# A nanobody against a chromo domain-containing protein

The target was a chromo domain-containing protein from Gemmatimonadota.

Target sequence: MKDATLGGYIREHERPPAFEGRDGDSYTVEIITELSDEGTWCAYLFFLRWEGDEPIGHVESEYLVEAATEAAVRAEVGKLTLHEVRRVLDGLVSG

Starting nanobody, numbered sequentially like the target: EVQLVESGGGLVQAGGSLRLSCVASGIIDRSDLLAWYRQPPGNERDWVATIVLDDTYYADSVKGRFTVSRDNAKNTLYLQMNSLEPEDTATYYCWDGKNKIWGQGTLVTVSS

Co-folded model of the target and the binder:
């Protein structure tokens, strides 16, 4: 769906969405959460690059969200639409 | 200047098992893409297995028989190979996708 969110897609399909980056390669995306040194949670997007069935590389966004709990940062990043996620990927790849 | 050193190869009978190790000279973490490839005699290097973000991925030819894992405290990547077949005979290489470097390889020979 064009307006689906990242969190909604993962929940409905039980797998990460896949994109073709502007470089022509296939990517899947995951939400990564980390506990910072300051005691807050941060989240970013991790894009795994594929050639057929083989993962061959990765690119990551900057931290996109910071909040008090892991659930909060995951939920906030999950509100990104798949279109917005695609834009993040395209900004990370130089093709 | 990260280096990768494979070990654990050798001669084994079909149906047997081997565990390969790949020790990295630098620190590895779960976001690093680490993989095993193999090069059969006279052939190209083929992908075997990858681990990244604690997820594992396998070539169809080894699924169910091989297991990739890592121990970040020891900076070591492992490949457990079970139910070995003569077609698994190859030099096995580890690959670090972050630094884009290969190890020197360890030879596995599976006899019938």
């Amino acid at each position: 769906m064009k307006d689906a969110t990242l969190g909604g897609y993962i929940r409905e399909h039980e797998r990460p969405p896949a994109f073709e980056g502007r470089d022509g390669d296939s990517y899947t995306v995951e939400i990564i959460t980390e506990l910072s040194d300051e005691g807050t949670w941060c989240a970013y997007l991790f894009f795994l690059r594929w050639e057929g069935d083989e993962p061959i590389g990765h690119v990551e966004s900057e931290y996109l969200v910071e909040a008090a709990t892991e659930a909060a940062v995951r939920a906030e990043v999950g509100k990104l639409t798949l279109h917005e996620v695609r834009r993040v990927l395209d900004g990370l790849v130089s093709g | 200047e990260v280096q990768l050193v494979e070990s654990g190869g050798g001669l084994v009978q079909a149906g047997g098992s081997l565990r390969l190790s790949c020790v990295a000279s630098g620190i590895i973490d779960r976001s690093d893409l680490l993989a095993w490839y193999r090069q059969p005699p006279g052939n190209e290097r083929d992908w075997v297995a990858t681990i990244v973000l604690d997820d594992t991925y396998y070539a169809d030819s080894v699924k169910g028989r091989f297991t990739v894992s890592r121990d970040n405290a020891k900076n070591t990547l492992y490949l457990q190979m079970n139910s070995l077949e003569p077609e698994d005979t190859a030099t096995y290489y580890c690959w670090d996708g972050k630094n884009k470097i290969w190890g020197q390889g360890t030879l596995v020979t599976v006899s019938s």

All structures and binding effects described here are computed estimates, which only experiments could confirm.

## CDR1 and CDR2 on the target's strands

Step 1 introduced L33T/D55F into the starting design. The binder's Leu33 had rested against target Pro55, Ile56 and Gly57, while its Asp55 lay near the like-charged target Glu30. The variant was predicted to bind much more weakly and could not be placed reliably. Smaller, more polar threonine may have given up useful nonpolar contact, although Phe55 could also have been responsible.

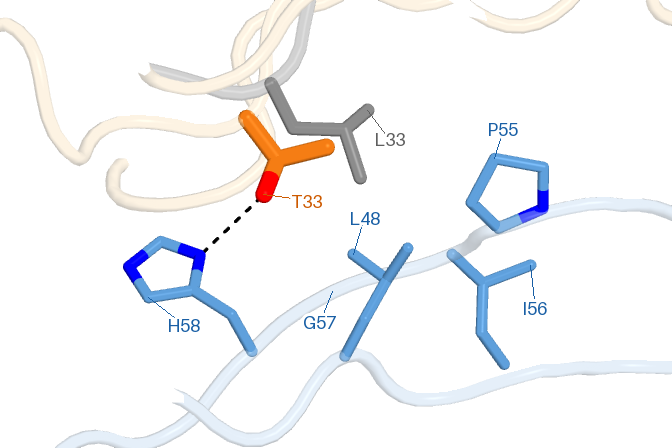
L33T beside target Pro55, Ile56 and Gly57, with the old side chain gray, the new one orange and target residues blue. Dashes in these pictures mark polar contacts in a single prediction; the text goes by what most predictions agree on, which may be fewer bonds.

Step 2 tried S31N/L33F, replacing the same leucine and a serine that only grazed target Phe46 and His58. The pair was predicted to be neutral, so the starting design remained the running best. Asn31 hydrogen-bonded to target Tyr44, and Phe33 kept the leucine's contacts while reaching target Leu48 and His58. These additions did not explain the unchanged outcome.

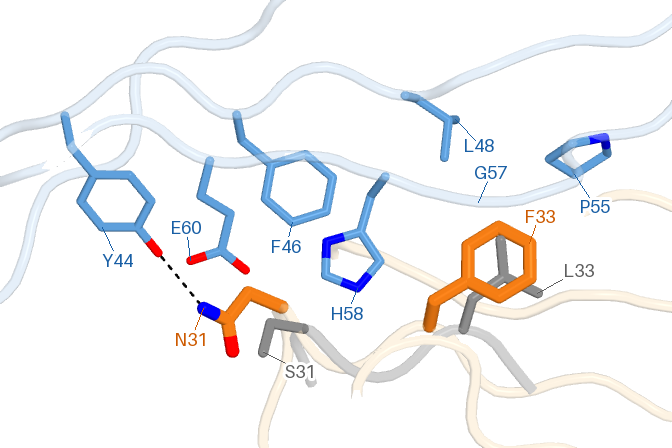
L33F and S31N among target Tyr44, Phe46, Leu48, Pro55 and His58.

Step 3 paired L33Y/Y57S, changing Leu33 and a binder tyrosine that lay against target Leu48, Trp50 and Pro55. Predicted affinity fell sharply, and no dependable complex emerged. Serine could hardly cover that hydrophobic patch as a ring did, and the new hydroxyl at position 33 may also have fitted poorly.

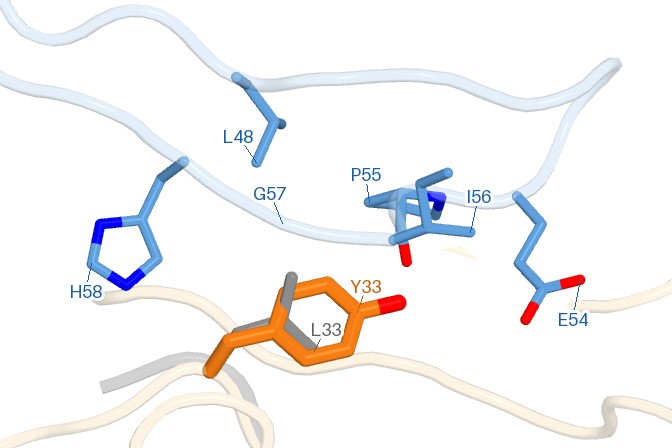
L33Y overlaid on the earlier pose, near target Leu48 and Pro55 through His58.

In step 4, S31Q/Y57N altered the lightly engaged Ser31 and again replaced the tyrosine beside target Trp50. This was expected to be a far weaker binder, with an uncertain pose. The loss of Tyr57 was common to this step and the previous one, suggesting that its ring mattered, though neither isolated it.

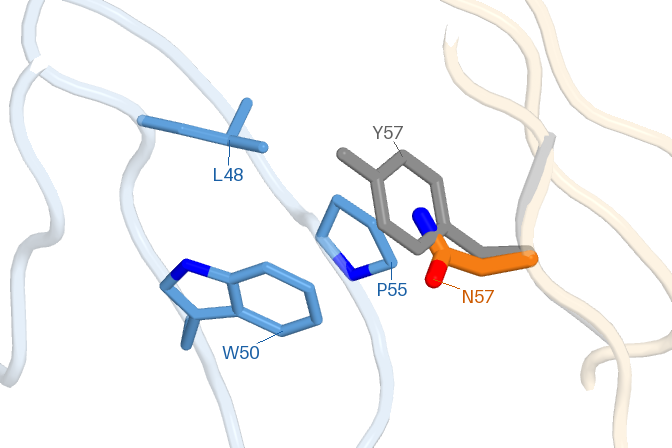
Y57N overlaid on the earlier pose, with target Leu48, Trp50 and Pro55.

Step 5 combined L33Y/V52I, enlarging both Leu33 and a binder valine seated against target Phe46 and Leu48. The combination was predicted to be strongly deleterious, and its binding mode was unresolved. Since phenylalanine had been tolerated at position 33, tyrosine's hydroxyl was a suspect, as was crowding from isoleucine's extra carbon.

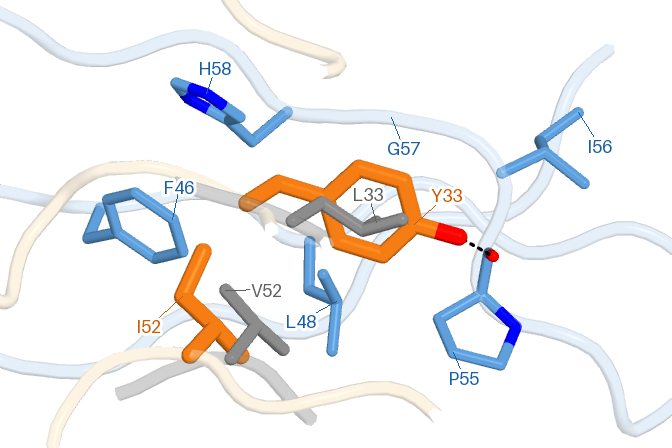
L33Y and V52I near target Phe46, Leu48, Pro55 and His58.

## CDR3 and the segment from target Pro55 to His58

Step 6 made L33F/G97D, changing the leucine on target Pro55, Ile56 and Gly57 and a CDR3 glycine with no consistent target contact. The variant was predicted to bind much more tightly and became the running best. Phe33 again reached target Leu48 and His58. Asp97 settled against target Gly57 and His58, hydrogen-bonding to both the backbone and side chain of the histidine. Meanwhile, the binder's Tyr37 lost touch with target Glu54, and its Trp47 with target Asp53.

A carboxylate is a good acceptor for backbone and histidine NH groups, so it plausibly anchored this segment. The neutral result with Phe33 in step 2 also pointed toward Asp97, but neither mutation was tested alone.

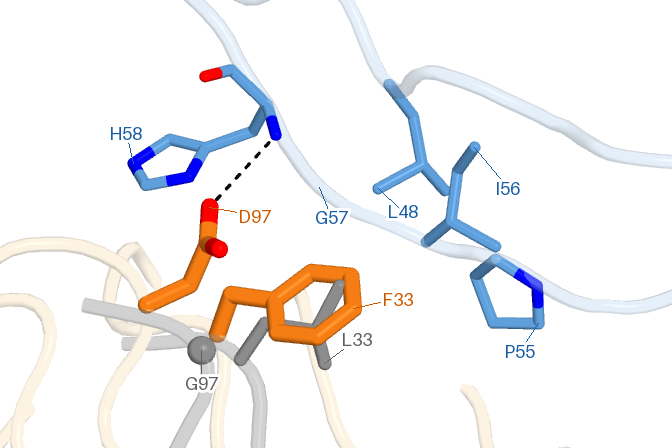
L33F and G97D alongside target Leu48, Pro55, Ile56, Gly57 and His58.

Step 7 applied S31D/Y57S to this new design, in which Ser31 brushed target Tyr44, Phe46, His58 and Glu60, and Tyr57 touched target Trp50 and Pro55. Predicted affinity dropped steeply. Asp31 hydrogen-bonded to target Tyr44 and touched Phe46, but sat near the target's Glu34 and Glu60. Ser57 retained target Pro55 and lost Trp50. Charge repulsion and lost aromatic contact probably outweighed the gains, which included a restored bond from binder Tyr37 to target Glu54.

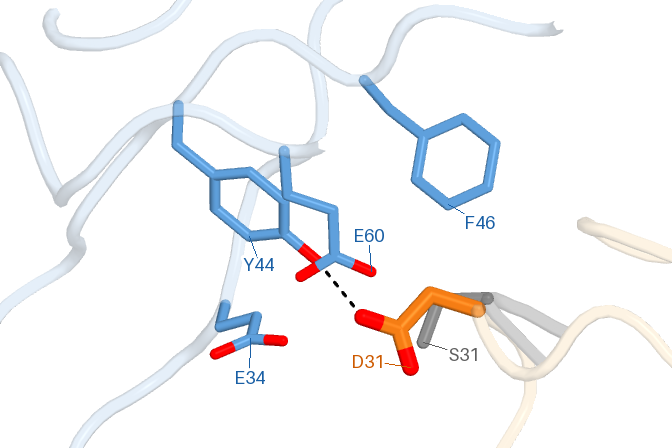
S31D among target Glu34, Tyr44, Phe46 and Glu60.

Step 8 tested S31G/T50Q, changing the same serine and a binder threonine that leaned on target Pro55. Binding was predicted to be much weaker. Gly31 made only glancing contacts. Gln50 hydrogen-bonded to the backbone of target Pro55, and binder Lys98 formed a salt bridge with target Glu60, but binder Trp47 lost the proline. The longer glutamine may have disturbed the fit there, or glycine may have loosened CDR1.

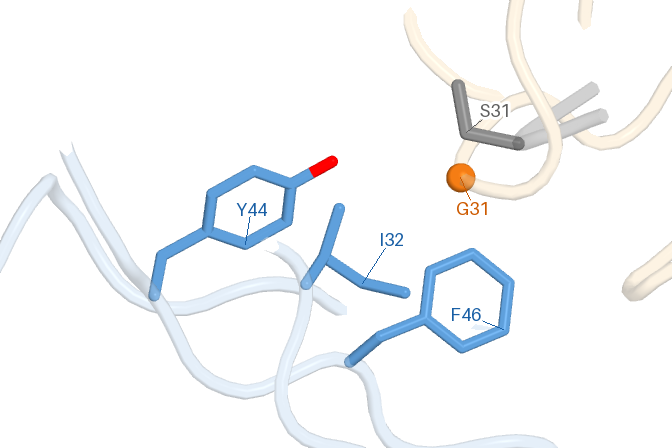
S31G near target Ile32, Tyr44 and Phe46.

In step 9, T50Q/D97N replaced the threonine on target Pro55 and the aspartate bonded to target His58. The pair was predicted to be highly deleterious and gave no trustworthy pose. Asparagine preserves aspartate's shape without its charge, which might have weakened the hydrogen bonds. However, Gln50 had already accompanied a large loss and could have accounted for this one.

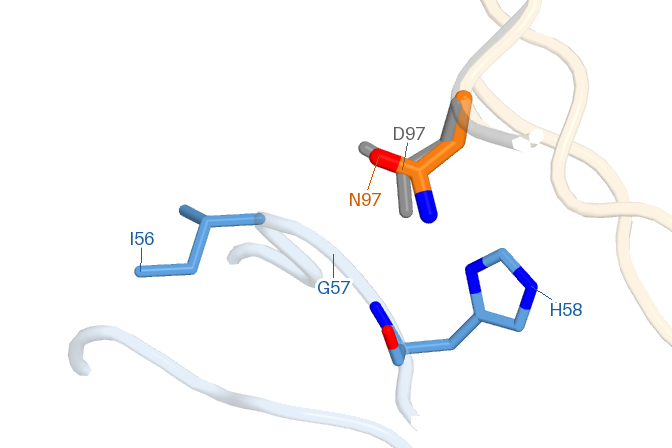
D97N overlaid on the earlier pose, beside target Ile56, Gly57 and His58.

## The flanks at target Glu30 and Glu60

Step 10 introduced D55K/K98R. The binder's Asp55 still faced target Glu30, and its Lys98 only skimmed target His58. Predicted affinity rose, and both mutations were carried into the running best. Lys55 formed a salt bridge with target Glu30, as did Arg98 with target Glu60. Turning repulsion into attraction probably helped on one flank, and arginine's long reach and broad charged group on the other, though their shares were unknown.

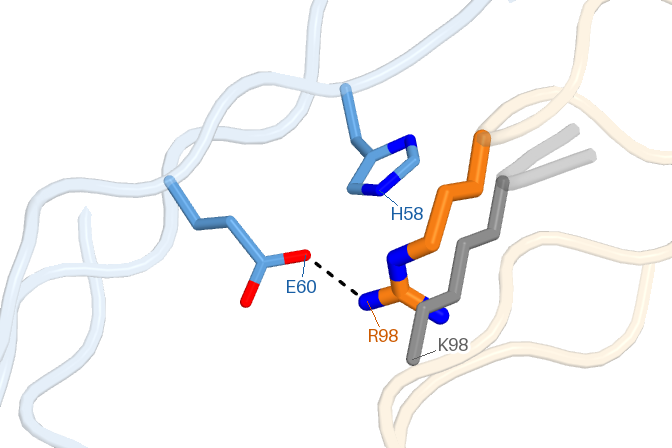
K98R with target His58 and Glu60.

Step 11 tried L53Y/K55R, exchanging that new lysine, paired with target Glu30, and a leucine touching target Glu30, Ile32 and Phe46. This was expected to be a weaker binder. Arg55 kept the salt bridge, while Tyr53 left target Glu30 and hydrogen-bonded to Tyr44. The binder's Arg30 gained bonds to target Thr33 and Glu34, and its Tyr37 to target Glu54. However, binder Val52 lost target Leu48, and binder Asp97 lost target Gly57 and the His58 backbone. The larger side chains may have traded central contacts for peripheral ones.

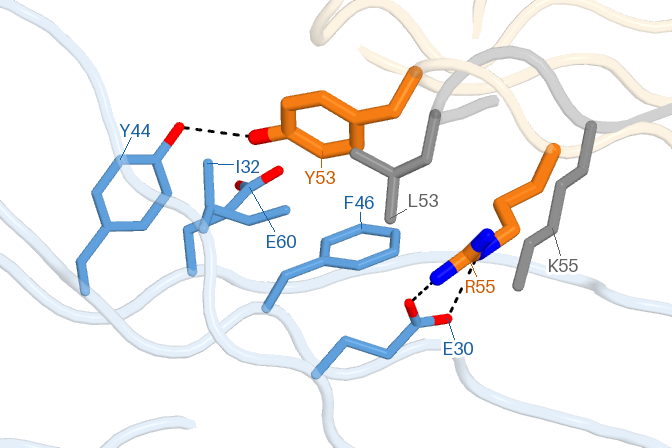
L53Y and K55R near target Glu30, Ile32, Tyr44 and Phe46.

Step 12, T50F/L53F, put rings in place of the threonine on target Pro55 and the leucine over target Ile32 and Phe46. The variant was predicted to bind far more weakly and had no credible placement. Both positions had now fared poorly with each larger residue tried, suggesting limited room, although always alongside another mutation.

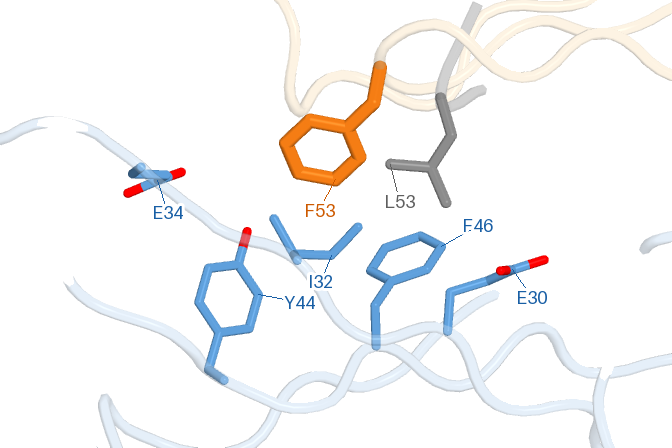
L53F among target Glu30, Ile32, Glu34, Tyr44 and Phe46.

## The central contacts and neighboring loop positions

Step 13 combined V52R/D97G, removing the valine against target Phe46 and Leu48 and the aspartate that held target His58. Predicted affinity fell greatly, leaving the complex ill-defined. A long, charged arginine was probably unsuited to that nonpolar patch, and glycine had no side chain to bond with the histidine.

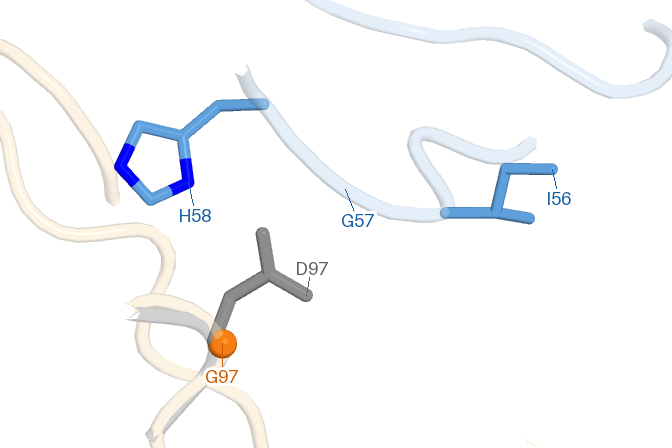
D97G overlaid on the earlier pose, beside target Ile56, Gly57 and His58.

Step 14 made F33D/D97S, replacing the same aspartate and the ring that spanned target Leu48 and Pro55 through His58. The pair was predicted to be severely deleterious. The binder shifted, bringing Asp33 against target Tyr44, with which it hydrogen-bonded, and the like-charged Glu60. Ser97 also bonded to target Glu60, while binder Arg98 lost its salt bridge. Without the ring and the original carboxylate, too little apparently remained to hold the earlier position.

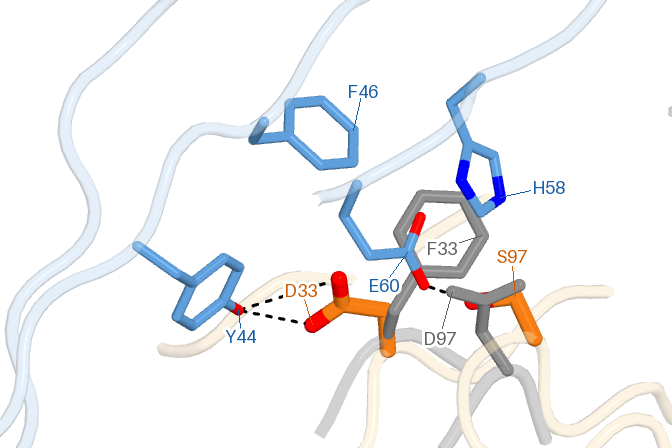
F33D and D97S near target Tyr44, Phe46, His58 and Glu60, with the old binder overlaid on the new pose.

Step 15 tested S31N/D54G, changing the serine that brushed target Tyr44, Phe46, His58 and Glu60 and a binder aspartate with no lasting contact. The variant was predicted to bind more tightly and became the running best. Asn31 hydrogen-bonded to target Glu34, Gly54 made no steady contact, and binder Asp32 came near the like-charged target Glu60. Asn31 had brought no net gain with Phe33 in step 2, so its new bond was only a possible explanation. Removing Asp54 may have reduced repulsion from the acidic target or eased the CDR2 turn.

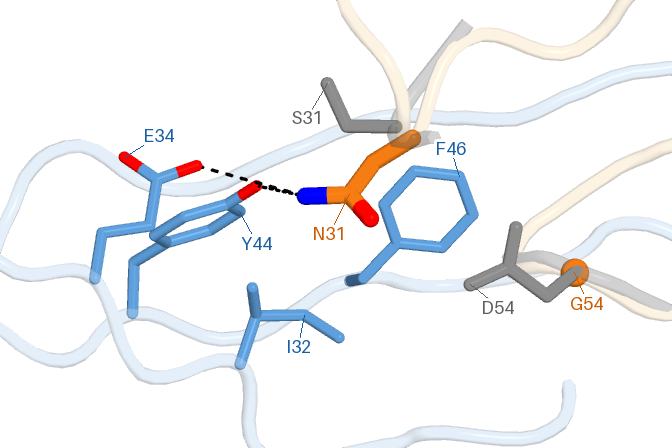
S31N and D54G with target Ile32, Glu34, Tyr44 and Phe46.

In step 16, D97K/R98S replaced the CDR3 residues bonded to target His58 and Glu60. This was expected to be a much weaker binder. Lys97 touched target Ile56 and Gly57 without bonding to His58, Ser98 held no contact, and binder Phe33 lost target Leu48. Gains elsewhere, including a salt bridge from binder Arg30 to target Glu34, apparently could not replace the CDR3 bonds.

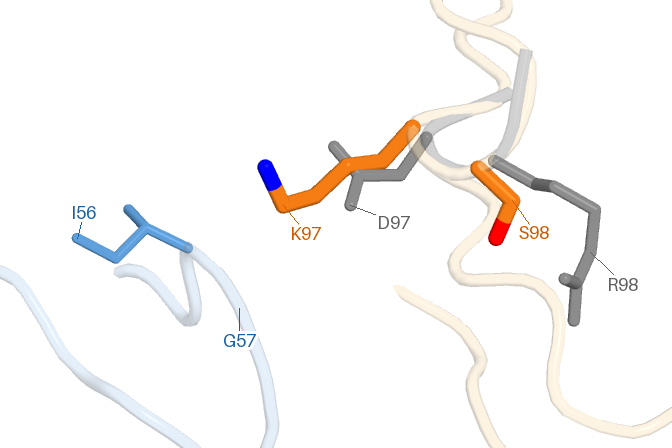
D97K and R98S near target Ile56 and Gly57, with the old binder overlaid on the new pose.

## What the target wants from a binder

The best design overall came from step 15 and carried S31N/L33F/D54G/D55K/G97D/K98R. It was predicted to bind far more tightly than the start, with a confidently modelled interface.

Final sequence: EVQLVESGGGLVQAGGSLRLSCVASGIIDRNDFLAWYRQPPGNERDWVATIVLGKTYYADSVKGRFTVSRDNAKNTLYLQMNSLEPEDTATYYCWDDRNKIWGQGTLVTVSS

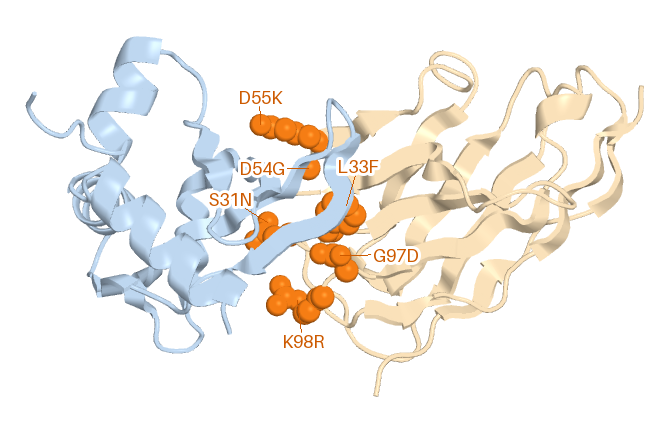
The final complex, with the target pale blue, the binder pale orange and side chains that differ from the start as orange spheres.

The predictions favored closely fitted, largely nonpolar cover for the target's strands. The binder's Phe33 spanned target Leu48 and Pro55 through His58, and its Tyr57 ring covered target Trp50 and Pro55. Binder Trp47 and the small Thr50 also met that proline, while compact Val52 and Leu53 covered target Ile32, Phe46 and Leu48.

Around this center, the predictions favored specific polar partners: aspartate at binder position 97 for target His58, lysine at 55 for target Glu30, and arginine at 98 for target Glu60. A neutral amide at binder position 31, facing target Glu34, was favored together with glycine at 54.

Because mutations always came in pairs, the cautions apply to patterns rather than proven single effects. The predictions argued against larger residues at binder positions 50, 52 and 53, hydroxyl-bearing or acidic residues at 33, small polar replacements for Tyr57, and any tested replacement for Asp97. They also discouraged added negative charge near the target's glutamates, and extra peripheral bonds gained at the expense of the central fit.